# Substitutions in a nanobody against a Tex-like protein domain

The target is the Tex-like protein N-terminal domain-containing protein from Strongyloidea.

Target sequence: MTDERWFLDYTLEDVLNEEVSISPRVASKLVKLFADGNEVAYIARYRGDAHEGMSCDQIRQSFKIFNETK

Starting nanobody, numbered sequentially along the chain: QVQLVESGGGLVQAGDSLRLSCAASGRTSSIIATAWFRQAPGKEREFVAAISRIGSRTYYADSVRGRFTISKDNAKNTVNLRMNSLKSEDTAIYYCAAMKLGHRGEARDISSYAYWGQGTQVTVSS

All structures and binding outcomes here are computed predictions, with no experiment behind them.

## Round 1

Is complex formation favoured or disfavoured by M to I at position 99 together with G to S at position 105? Disfavoured, the prediction says. In the binder's CDR3, M99 starts out against target L8, and G105 makes a backbone hydrogen bond with that same residue. The variant has no reliable pose, so we cannot trace the loss to either substitution.

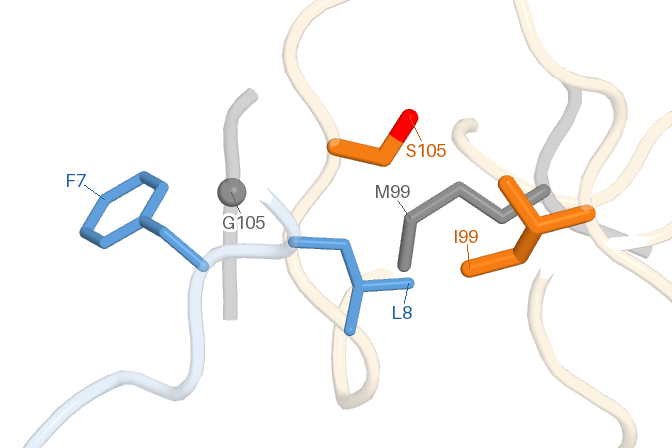
M to I at position 99 and G to S at position 105 near target F7 and L8, with old side chains gray, new ones orange and target residues blue. Each close-up shows one of several predicted models, with close polar atoms joined by dashes; the description keeps to bonds found in a majority of the models.

## Round 2

Suppose we introduce A to V at position 107 in CDR3: what happens to binding? It is predicted to stay put. Valine keeps alanine's backbone hydrogen bond with target W6 and adds packing against W6 and L8. The extra bulk fits without apparent benefit, so alanine stays.

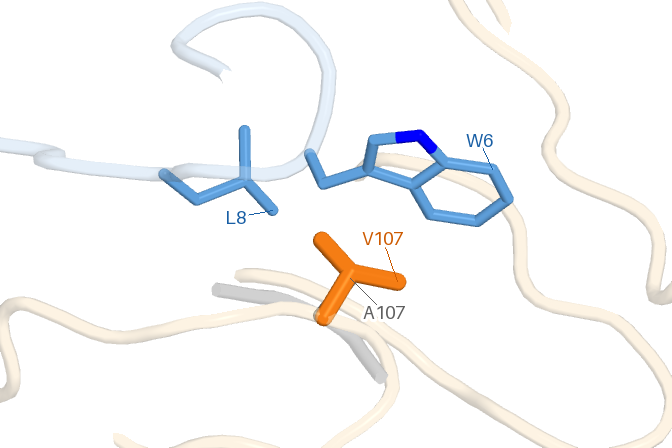
A to V at position 107, with target W6 and L8.

## Round 3

Does S to L at position 52 improve on the running best? Yes, predicted binding improves, and leucine is carried forward. This CDR2 serine has no consistent contact, whereas leucine reaches target L8 and Y10, plausibly covering a nonpolar patch. Its neighbours adjust: binder I54 gains target Y10 and D14, while binder R53 and L101 let go of Y10.

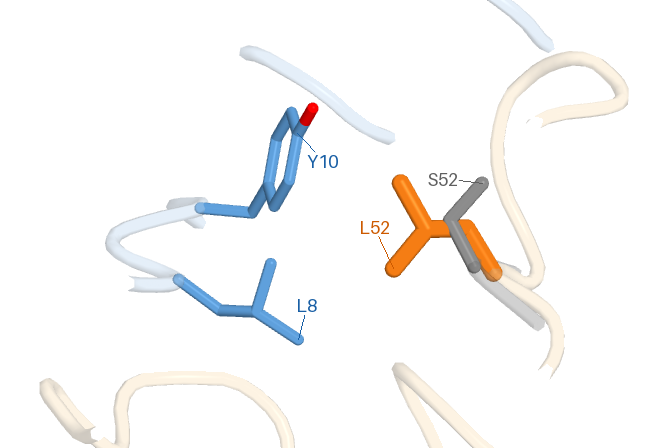
S to L at position 52, with target L8 and Y10.

## Round 4

Do R to Y at position 53 and A to M at position 107 favour or disfavour the complex? They strongly disfavour it in the model, which finds no dependable pose. Tyrosine cannot make the salt bridge from CDR2's R53 to target E19, and methionine may crowd the place where binder A107 meets target W6 and L8. Either could be responsible.

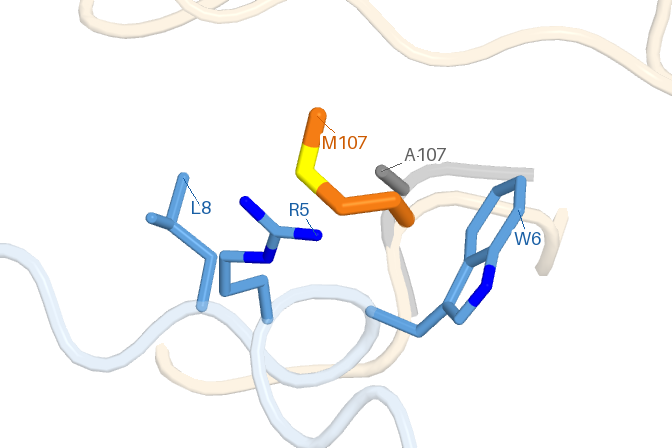
A to M at position 107, with target R5, W6 and L8.

## Round 5

What happens to binding with R to W at position 104? Predicted binding falls sharply. The CDR3 arginine lies against target F7 and D9 and forms a salt bridge with D9. With tryptophan the pose becomes uncertain, perhaps because a broad, uncharged ring suits this acidic spot less than a flexible, positive chain.

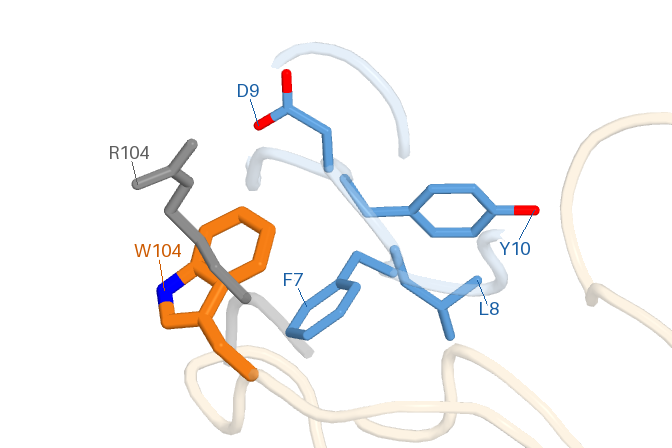
R to W at position 104, with target F7, L8, D9 and Y10.

## Round 6

Is G to R at position 55 an improvement? Yes, a large predicted one, and it joins the running best. The CDR2 glycine only grazes target E18, while the arginine hydrogen-bonds to it through its own backbone. Binder R53 also regains target V15. A positive side chain probably helps beside this acidic helix, and later models do show salt bridges from R55 to target D14 and E18.

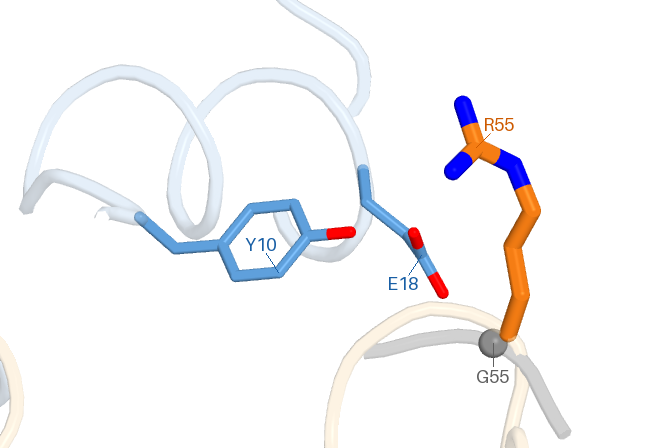
G to R at position 55, with target Y10 and E18.

## Round 7

Is association favoured or disfavoured by R to E at position 53? Heavily disfavoured, by prediction. Binder R53 rests on target V15 and pairs with E19. Glutamate would face that acid with a like charge, and no reliable pose emerges. This lone substitution suggests that the positive charge matters, which also fits round 4.

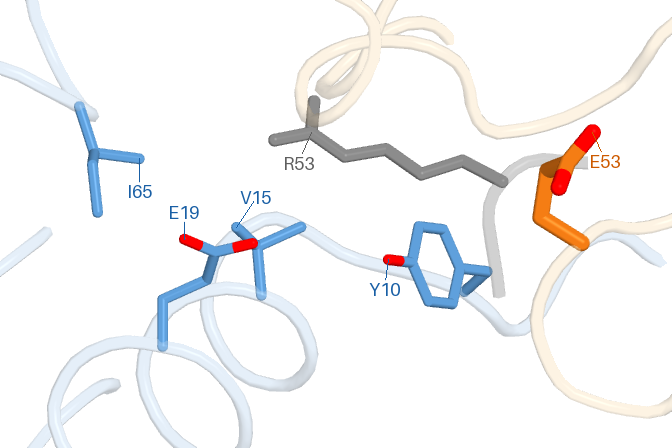
R to E at position 53, with target Y10, V15, E19 and I65.

## Round 8

If we make R to K at position 104, what happens to binding? It is expected to hold steady, and arginine is retained. Both side chains lie against target F7 and D9, and by now even arginine shows no salt bridge there. Considering the tryptophan result, a long, flexible, positive residue seems to be enough.

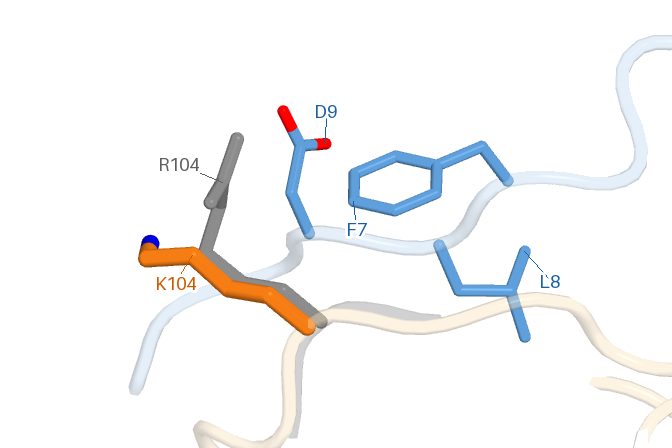
R to K at position 104, with target F7, L8 and D9.

## Round 9

Does L to F at position 52 beat the running best? No, it is a predicted step backward. Leucine touches target L8 and Y10, but phenylalanine keeps only L8. Binder A107 loses L8 and binder E106 loses target F7, although binder R104 recovers its salt bridge with D9. Shape appears to count alongside hydrophobicity, with the rigid ring fitting less well.

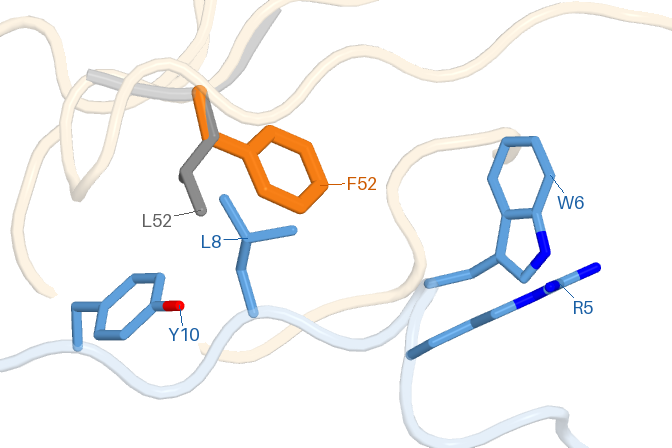
L to F at position 52, with target R5, W6, L8 and Y10.

## Round 10

Do A to V at position 33 and E to D at position 106 favour or disfavour complex formation? They are predicted to favour it, and both are carried forward. In CDR1, valine merely brushes target L8, as alanine does. In CDR3, the shorter aspartate keeps target W6 but gives up F7. Binder Y59 also loses a hydrogen bond to the backbone of target R5. These contacts do not explain the gain, and neither substitution can claim it alone.

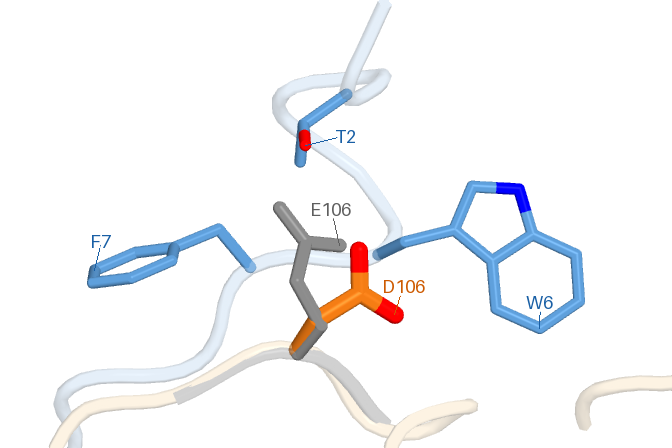
E to D at position 106, with target T2, W6 and F7.

## Round 11

Now take I to M at position 54 with A to G at position 107: what happens to binding? The computed binding decreases. Methionine in CDR2 covers the same target residues as isoleucine: Y10, D14, V15 and E18. Glycine keeps the backbone bond with target W6 but loses alanine's contact with L8. A looser CDR3 is one possible cause, though the two substitutions are not separated.

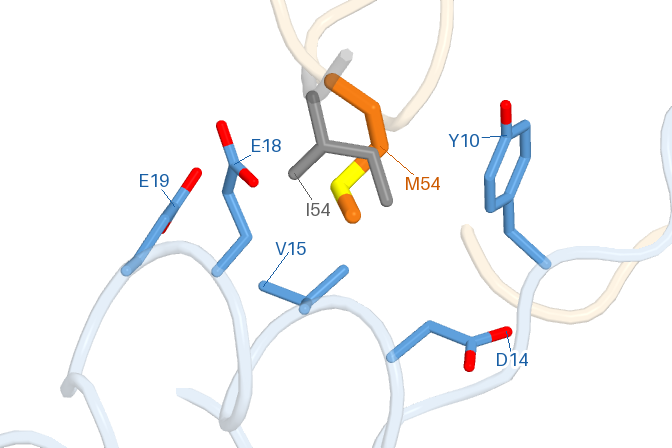
I to M at position 54, with target Y10, D14, V15, E18 and E19.

## Round 12

Is G to N at position 105 an improvement on the running best? No, the model makes it a long step backward. The backbone hydrogen bond with target L8 survives, yet binder D106 leaves target W6, and binder R55 loses its salt bridge with E18. Glycine may allow a backbone shape or close approach that a side chain disturbs.

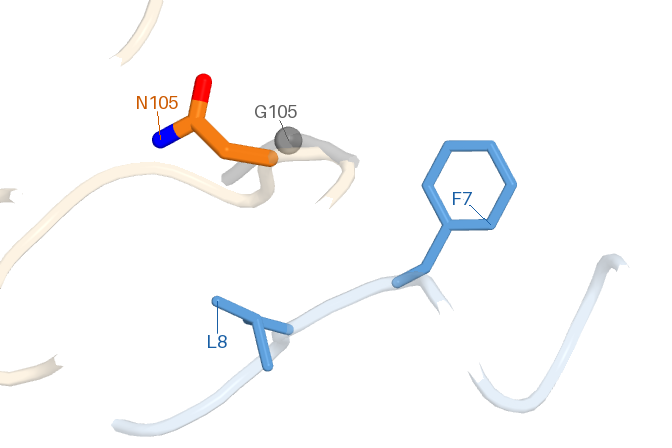
G to N at position 105, with target F7 and L8.

## Round 13

Is the complex favoured or disfavoured by G to L at position 105? Strongly disfavoured, as modelled. Again the backbone bond with target L8 remains, while binder R55 loses its salt bridge with E18 and binder R53 leaves V15. Polar and nonpolar replacements both fare badly, which points toward geometry.

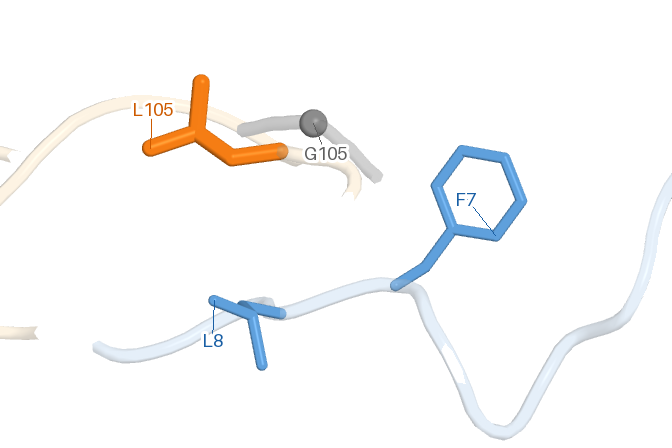
G to L at position 105, with target F7 and L8.

## Round 14

What does S to Y at position 29 do to binding? Predicted binding drops steeply. This CDR1 serine hydrogen-bonds to target K64 and E68 and packs against I65 and E68. Tyrosine keeps only the packing, and binder R27 and T28 lose their hydrogen bonds with E68 too. The bulky ring probably displaces the loop from the target's helix.

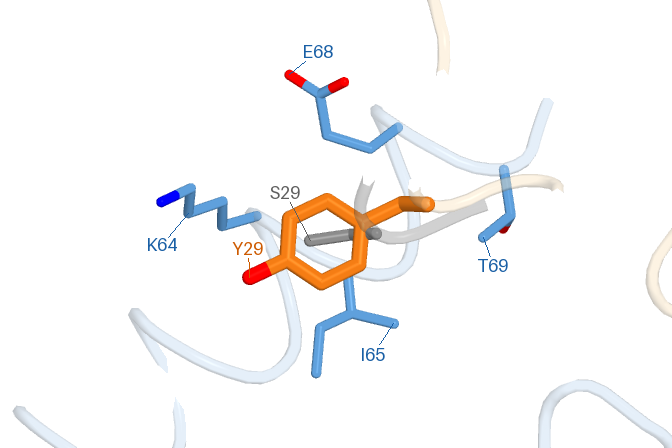
S to Y at position 29, with target K64, I65, E68 and T69.

## Round 15

Is R to M at position 57 better than the running best? No, it is predicted to be on par, so arginine stays. This CDR2 arginine hydrogen-bonds to target Y10 but also lies against the like-charged target R5. Methionine only skims Y10. Losing a repulsion may offset losing a bond, or the position may simply contribute little.

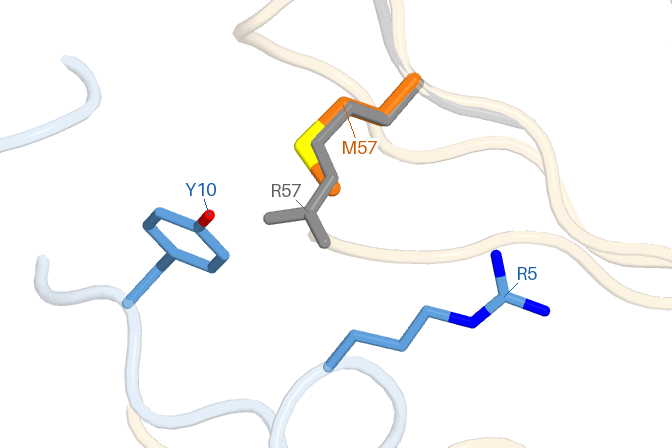
R to M at position 57, with target R5 and Y10.

## Round 16

Does Y to L at position 59 favour or disfavour association? It is computed to disfavour it. Both residues at this CDR2 position touch target W6, and no contact disappears, so the contacts leave the loss unexplained. An aromatic ring may meet the tryptophan better than a branched aliphatic chain does.

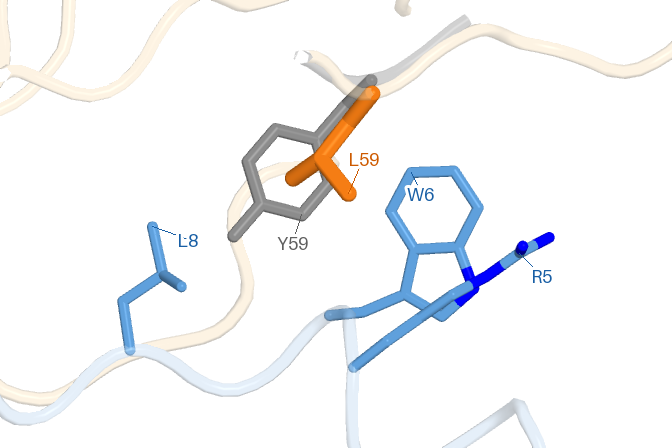
Y to L at position 59, with target R5, W6 and L8.

## Round 17

Suppose we combine I to N at position 54 with R to I at position 104: what happens to binding? A large decrease is predicted. Asparagine gains a hydrogen bond to target E18 but abandons Y10, D14 and V15. Isoleucine at 104 still touches target F7 and D9, without a charge to complement the acid. CDR1 loses hydrogen bonds to target K64 and E68 as well. Reduced packing and lost charge are both plausible causes.

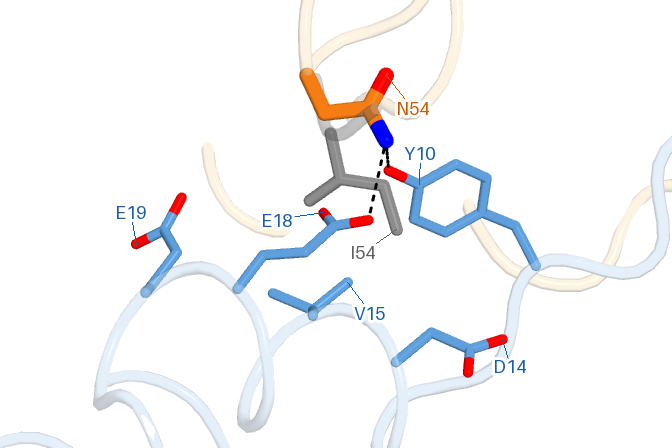
I to N at position 54, with target Y10, D14, V15, E18 and E19.

## Round 18

Does G to A at position 105 improve on the running best? No, it is a major step backward in the prediction. The backbone bond with target L8 persists, but binder I32 leaves target Y10 and binder D106 leaves W6, while new contacts form elsewhere. Even a methyl group seems too much, reinforcing the idea that the loop needs glycine's small size or backbone freedom.

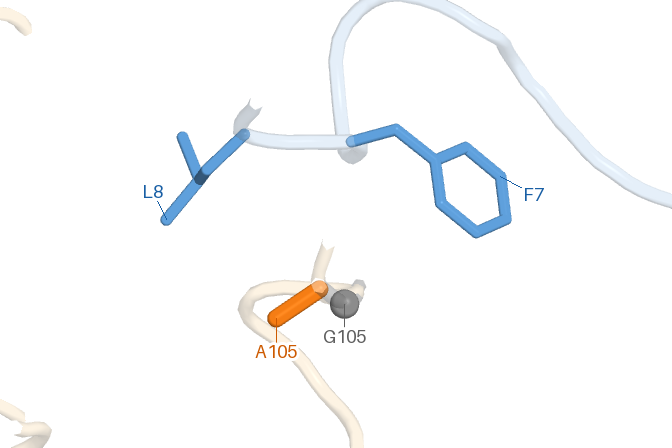
G to A at position 105, with target F7 and L8.

## Round 19

Is complex formation favoured or disfavoured by Y to F at position 59 together with G to A at position 105? Disfavoured, says the model. Phenylalanine keeps target W6 and adds R5 and L8. Alanine retains the backbone bond with L8, but binder I32 and D106 again lose target Y10 and W6. The decline is milder than with alanine alone, so phenylalanine may partly compensate, though it is never tried by itself.

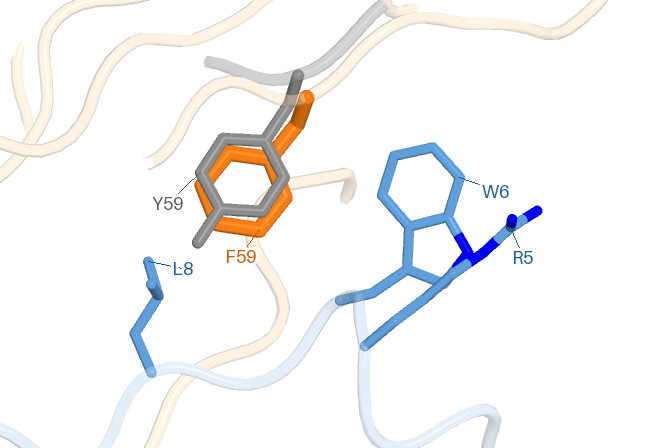
Y to F at position 59, with target R5, W6 and L8.

## The final design and what the target wants

The overall best is the design from round 10. It carries A to V at position 33, S to L at position 52, G to R at position 55 and E to D at position 106. Its modelled interface is confident, and its predicted binding is far better than the starting nanobody's.

Final sequence: QVQLVESGGGLVQAGDSLRLSCAASGRTSSIIVTAWFRQAPGKEREFVAAILRIRSRTYYADSVRGRFTISKDNAKNTVNLRMNSLKSEDTAIYYCAAMKLGHRGDARDISSYAYWGQGTQVTVSS

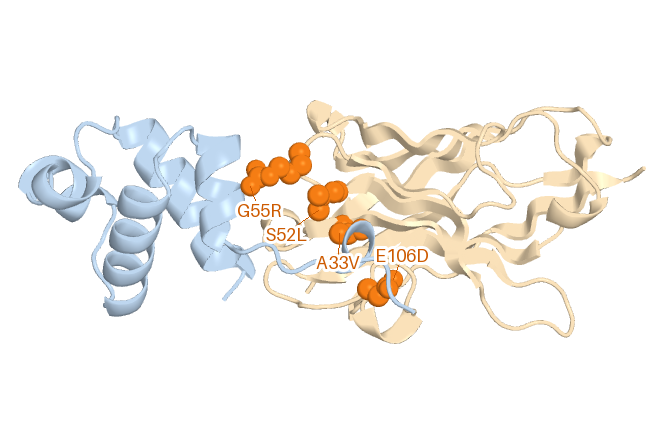
The whole final complex, with the target pale blue, the binder pale orange and the side chains that differ from the start as orange spheres.

Against the target's acidic helix, with D14, E18 and E19, the predictions favour arginine at binder positions 53 and 55. Beside them, they favour leucine at 52 against target Y10, with isoleucine at 54 spanning Y10 and the helix. Avoid an acid at 53 and phenylalanine at 52.

Along the target's loop, CDR3 makes backbone hydrogen bonds from binder G102, G105 and A107 to target Y10, L8 and W6 respectively. Here the predictions favour glycine at 105, alanine or valine at 107, and arginine or lysine rather than tryptophan at 104. They also prefer an aromatic residue at 59 against target W6. Valine at 33 and aspartate at 106 are supported only as a pair, and position 57 tolerates methionine.

Near target K64 and E68, the predictions favour a small hydrogen-bonding residue, serine, at binder position 29. Bulk there, like any side chain tried at 105, is expected to weaken binding.